User: The target is the thiosulfate sulfurtransferase GlpE from Pseudomonadota: MGNYKRISVDEVQGIISDDTTVVDVRDPDSYSAGHLENSVLLSNENIHQFIDNTDKSKPVIVYCYRGNSSQDAATFLCDHGFLNVYSMDGGFEDWIANDYKSVVASS
The starting minibinder is: MAYRWIARTDASPEWEELLASDSRPELERVLDELKAFAAGRPAVGFRLIDADGRVLRHAYALEGEVDFSQPR

The two are predicted to dock like this:
């Protein structure tokens, strides 16, 4: 139960690539205001489509605001067959505190 | 109590108890309580645990909609 791994923002910064799926589980306004480049916002409307359509063998990094509920989202993905799931410790708060690259969407 | 649903939000790593029962509650009966806790919150993790603390089931809510860990 909970086969995901916890990963720091520094480790995420060092491994993120085009083959890594990054998932944001914050609210839509937060995502629009700033998010990791190429991250997918999960919502109640797209979560099953995401599960059905995503290559479950590739790494998935999940993050929230502070890294608590992303652990629960990571557990949920593992229960749905994802083989290599990480929860980012410190969430988006730590990401921006470390001045790592983020992008904005129009509000 | 033999069965407890516990929950947490992103604000804290700590779990809080929502429901306790001596018999395993029906998911339909539980759903209303989980939705009420999740209302107005961006993301909530839920667990059903037994008396020994073993996790029997997970659920996750985004934007107040609860999704149980189910086979596809």
Where do they meet?

Model: The binder's sheet lies against the target's L42 to H48 stretch and its N68 to H80 helix, while binder D10 reaches the target's C64 to S69 turn. All structures and binding outcomes here are computed, not measured. Each step makes substitutions in the reference, the best binder so far.

User: What does P13F/R72E do to the predicted strength of the complex?

Model: It weakens it greatly, leaving no reliable pose. Binder loop residue P13 rests on target N68, while binder R72 has no steady partner. Losing proline's rigidity may unsettle the loop, but neither substitution is tested alone.

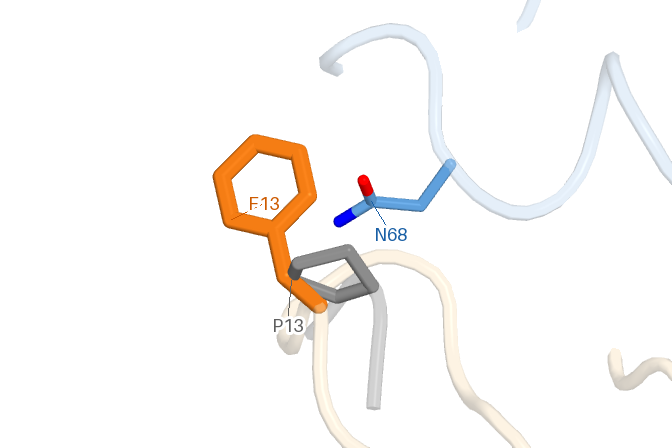
P13F beside target N68, with the old side chain gray, the new one orange and target residues blue. Here and below, any dashes link polar atoms that lie close in one sampled model; the description keeps to bonds found in a majority of the models.

User: Can the P42A/D67H variant out-bind the reference?

Model: Yes, it is predicted to, and it becomes the reference. On the binder's last strand, H67 trades aspartate's hydrogen bond to target H48 for one to N44, keeps F76 and adds I47. A ring that both packs and hydrogen-bonds may suit this mixed surface. Binder A42 keeps target Y65 but releases D27, and the binder's tail gains contacts with target C78 and H80.

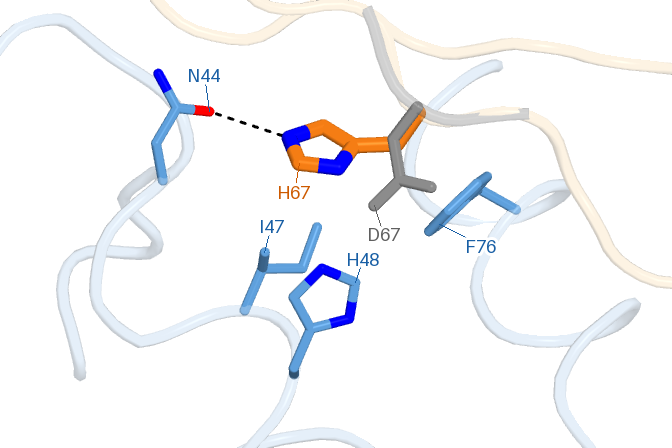
D67H with target N44, I47, H48 and F76.

User: Is predicted binding lower or higher after R8Y/A43I/E63Y/Q70Y?

Model: Much lower, with no dependable pose. Tyrosine cannot reproduce binder R8's salt bridge to target D72, and isoleucine may crowd target V25 and S69, which alanine only grazes. The other tyrosines replace residues near target P28 and H80, so blame is hard to assign.

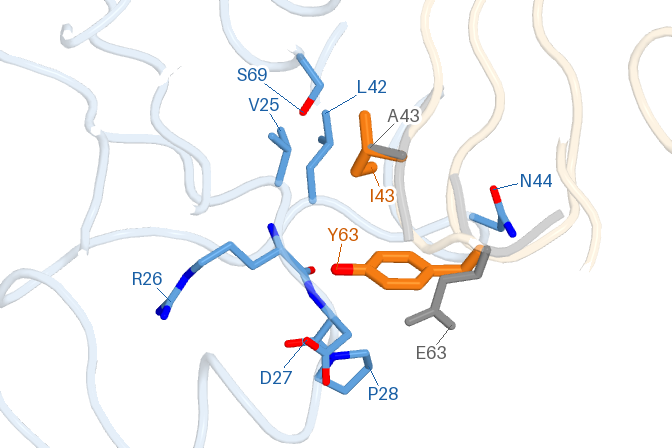
E63Y and A43I laid onto the reference pose, near target V25, D27, P28 and S69.

User: After S12Q/E63Y/E65Q/Q70H, does the modelled binder hold the target more or less avidly?

Model: Less avidly, it seems. Binder Y63 gains packing on target D27 and P28 and a hydrogen bond to the D27 backbone, while binder Q65 and H70 keep their partners. However, binder Q12 loses a faint touch on target N68, and nearby D10 loses hydrogen bonds to target Y65, G67 and S69, which probably outweighs the gain.

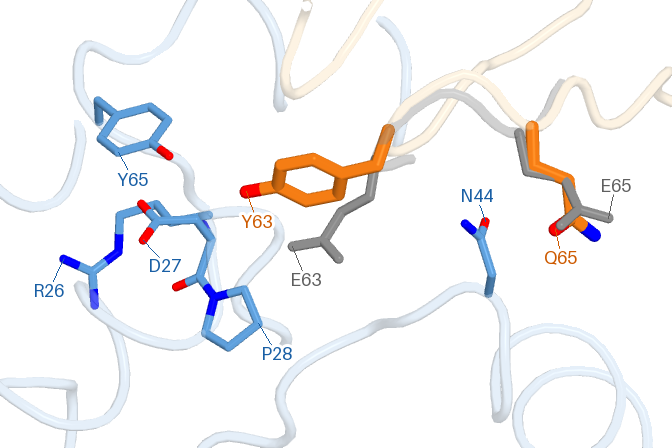
E63Y and E65Q with target D27, P28 and N44.

User: Is P13A/Y60A expected to be deleterious to binding?

Model: Yes, severely; no convincing pose emerges. Binder Y60, on the fourth strand, covers target D72, A73 and F76, and alanine presumably leaves a hollow there. The proline against target N68 goes too, so either loss could matter.

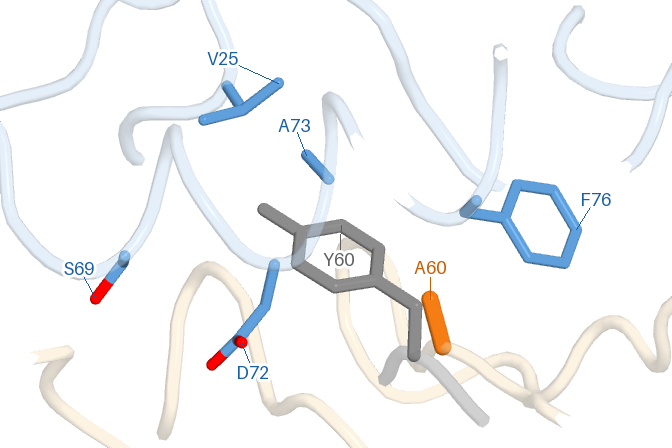
Y60A facing target D72, A73 and F76.

User: Is R8Y/A42E harmful or helpful to the predicted complex?

Model: Very harmful, and the pose becomes uncertain. The binder's first strand again gives up its salt bridge to target D72. Glutamate also replaces a small side chain against target Y65, plausibly bringing a negative charge close to target D27.

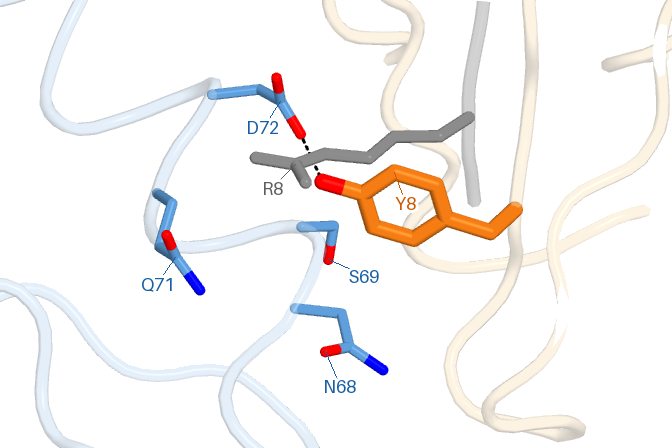
R8Y near target N68, S69, Q71 and D72.

User: What does H58S/Y60F do to the strength of the modelled complex?

Model: It strengthens it, and both substitutions carry forward. Binder F60 keeps target D72, A73 and F76 and adds I47, suggesting that this largely nonpolar patch needs no hydroxyl. Binder S58 loses the hydrogen bond to target D79 and only brushes T75. Elsewhere, binder A42 and A43 gain contacts with target R26, V25 and S69, while the tail releases target C78 and H80.

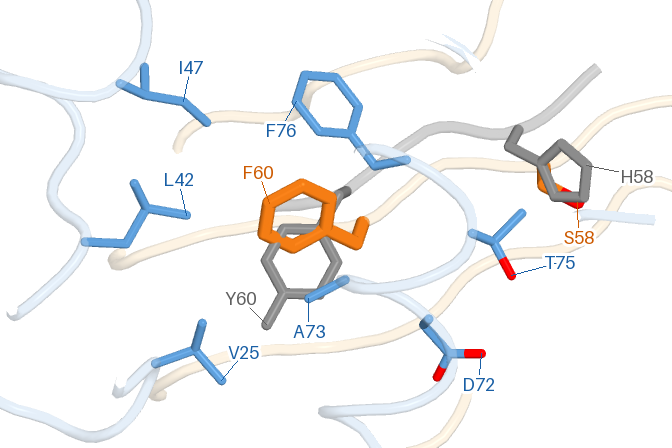
Y60F and H58S with target I47, D72, A73, T75 and F76.

User: Can R8N/A43V/V55P/L62F out-bind the reference?

Model: No, it is predicted to fall short. Binder V43 and F62 touch more of the target around V25, and P55 reaches target M1. Binder N8 loses the salt bridge to target D72, though binder R47 supplies another. Binder D10 loses hydrogen bonds to target N68 and S69, and P13 leaves N68, so the added bulk may come at that loop's expense.

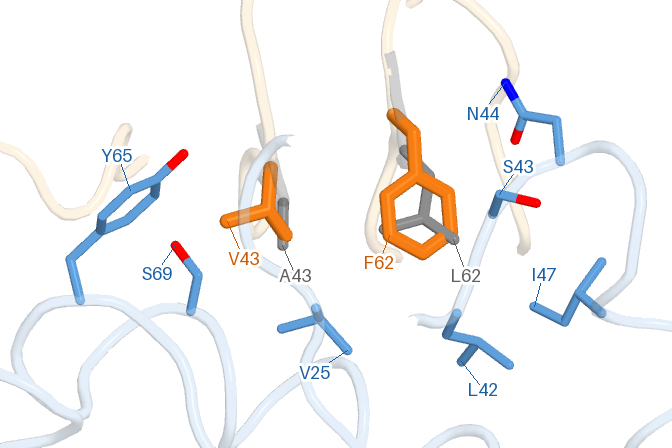
L62F and A43V with target V25, L42, N44, Y65 and S69.

User: Is computed binding lower or higher after V44I/E65D?

Model: Lower. Binder I44 only skims target S69, as valine does, and binder D65 adds a hydrogen bond to target N44 while still packing there. The contacts do not explain the decline.

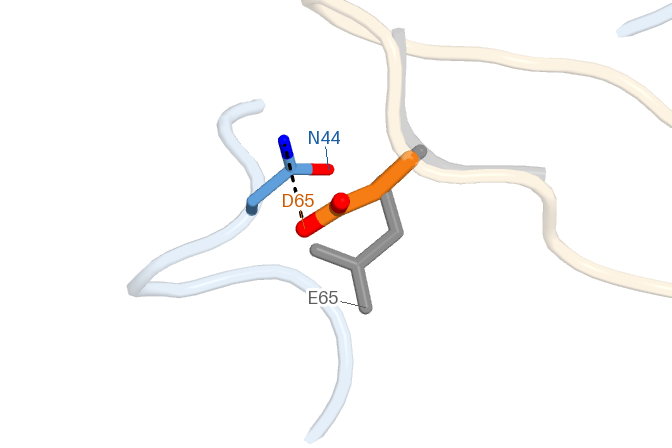
E65D beside target N44.

User: After V55Y/S69N, is predicted binding more or less avid?

Model: Apparently neither, so the reference stands. Binder Y55 only grazes target M1. In the binder's tail, N69 keeps serine's hydrogen bond to target D79 and adds packing on F76, so either small polar side chain seems acceptable.

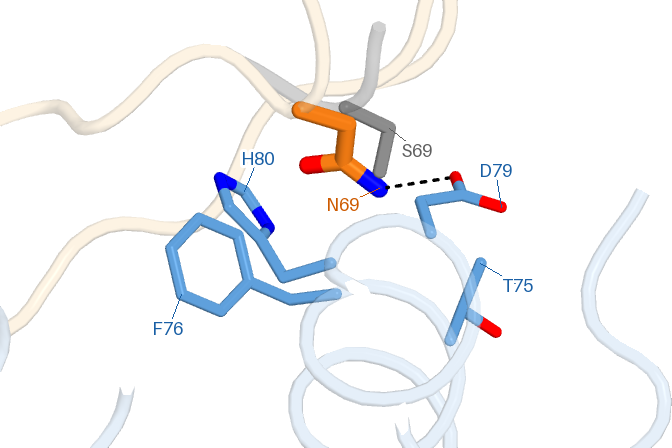
S69N with target F76 and D79.

User: Is L62V/E63D/F68W/S69Q deleterious to binding?

Model: Yes, by prediction. The shorter binder V62 and D63 lose target L42 and P28 respectively, and W68 remains peripheral. Binder Q69 loses the hydrogen bond to target D79, as does H67 to target N44. New contacts from binder A43 to target V25 and S69 apparently cannot compensate.

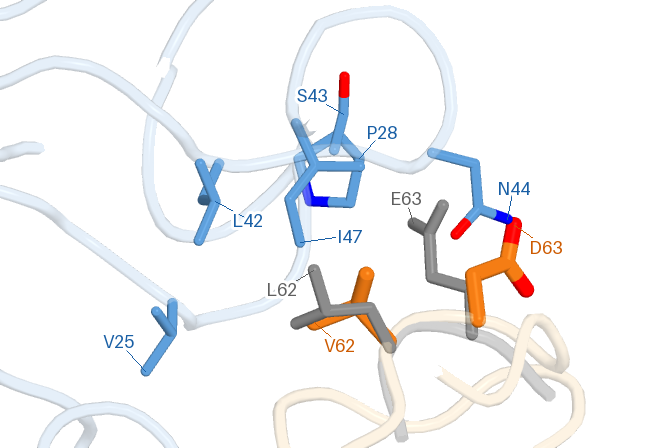
L62V and E63D with target P28, L42, S43 and N44.

User: Is S23D/S58H/F60L/E65V harmful or helpful to the modelled complex?

Model: Helpful, and this becomes the reference. The restored binder H58 packs on target T75. Binder L60 gives up target I47 but holds D72, A73 and F76, so an aromatic ring appears unnecessary. Binder V65, a good strand former, still packs on target N44, while D23 has no steady contact. Binder R8, E63 and S69 gain packing on target D72, D27 and F76 respectively. No single substitution can take the credit.

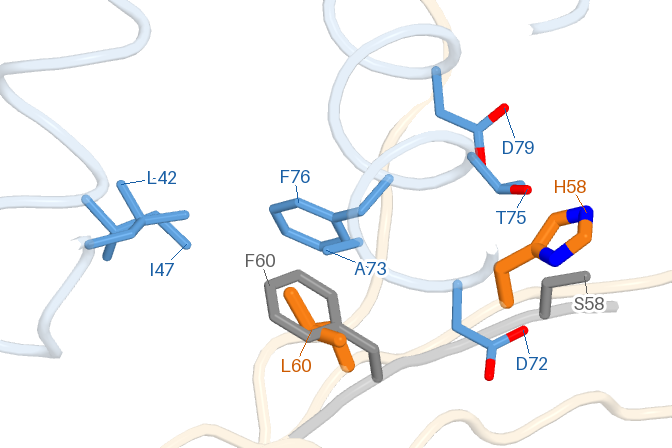
F60L and S58H with target D72, A73, T75 and F76.

User: What does E63I/V65T do to the predicted strength of the complex?

Model: It weakens it sharply. Binder I63 keeps target D27 but loses P28, T65 still meets target N44, and R8 packs less on target D72. Isoleucine may suit this loop poorly, but such modest contact changes do not account for so large a drop.

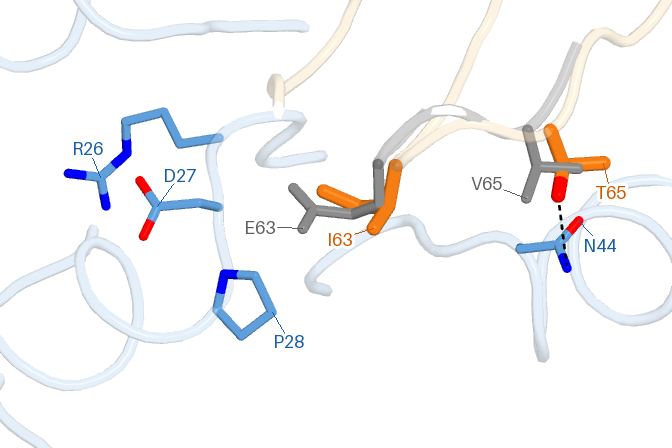
E63I and V65T with target D27, P28 and N44.

User: Can A11L/S12V/L62F/E63S out-bind the reference?

Model: No, the prediction falls short. Binder L11 and V12 gain backbone hydrogen bonds to target R66 and N68, and F62 exchanges target S43 for V25 and N44 packing. But binder S63 abandons target D27 and P28, and binder R8, D10 and H67 each lose some packing, suggesting a poorer overall fit.

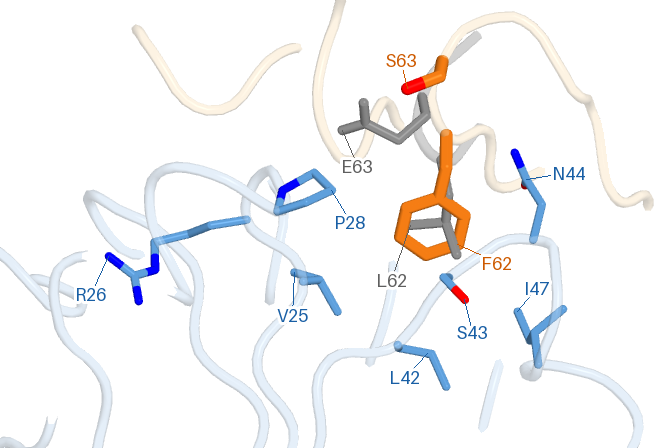
L62F and E63S with target V25, P28, L42 and N44.

User: Is expected binding lower or higher after D10I/L60I?

Model: Far lower, without a credible pose. Binder D10 hydrogen-bonds to the target backbone from Y65 through S69. Such a turn can cradle a carboxylate with its amide groups, an interaction isoleucine cannot offer. That is the likelier cause, though binder I60 also changes the shape facing target A73 and F76.

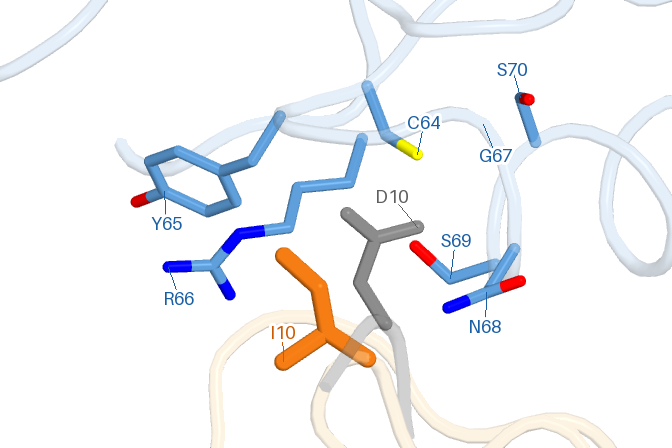
D10I within the target's C64 to S70 segment.

User: After D10Q/A42L/L62E/V65K, does the modelled binder hold on more or less avidly?

Model: Much less avidly, with no trustworthy pose. Glutamine is longer than binder D10 and lacks its charge, so probably fits the target's turn badly. Leucine adds bulk against target Y65, and the other substitutions put charges where nonpolar side chains meet target L42 to N44.

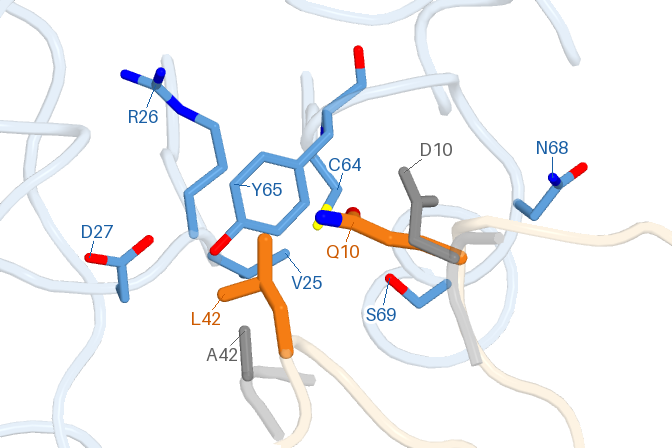
D10Q and A42L laid onto the reference pose, near target C64, Y65, N68 and S69.

User: Is S12T/L60R predicted to be deleterious?

Model: Yes, strongly; no pose is convincing. Binder S12 hardly meets target N68, whereas L60 lies against target A73 and F76. Burying arginine there is probably costly despite target D72 nearby, although threonine's effect cannot be separated.

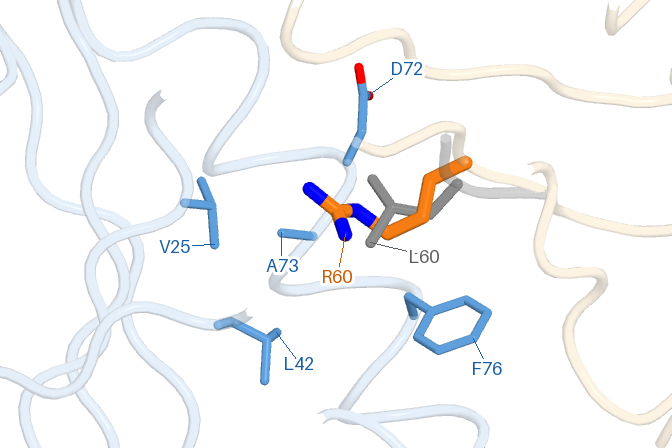
L60R facing target D72, A73 and F76.

User: Which design comes out best?

Model: The one made by S23D/S58H/F60L/E65V. It differs from the start by S23D/P42A/Y60L/E65V/D67H and is predicted to bind far better, with a confidently modelled interface.
Its sequence is: MAYRWIARTDASPEWEELLASDDRPELERVLDELKAFAAGRAAVGFRLIDADGRVLRHALALEGVVHFSQPR

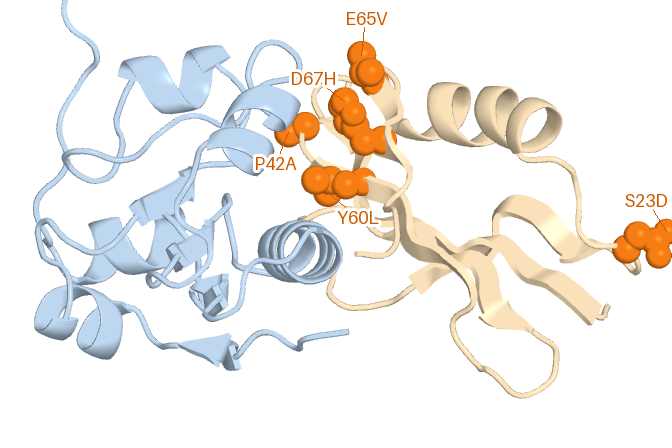
The final complex, target pale blue and binder pale orange, with side chains that differ from the start as orange spheres.

User: What does this target want from a binder?

Model: The predictions favor an aspartate at binder position 10 for the target's Y65 to S69 backbone, proline at 13 against target N68, and arginine at 8 for target D72. On the sheet, they favor leucine or phenylalanine at 60 over target A73 and F76, leucine at 62 beside target L42, and histidine at 67 between target N44, I47 and F76.

At the binder's edges, the favored choices are alanine at 42 and 43, glutamate at 63 by target P28, and serine or asparagine at 69 for target D79. Positions 58 and 65 accept some variety, ending as histidine and valine.

The predictions argue against replacing binder R8, D10 or P13, putting a tiny or charged residue at 60, or gaining contacts elsewhere at the cost of D10's hydrogen bonds. Because substitutions come in groups, each single-position preference remains an inference.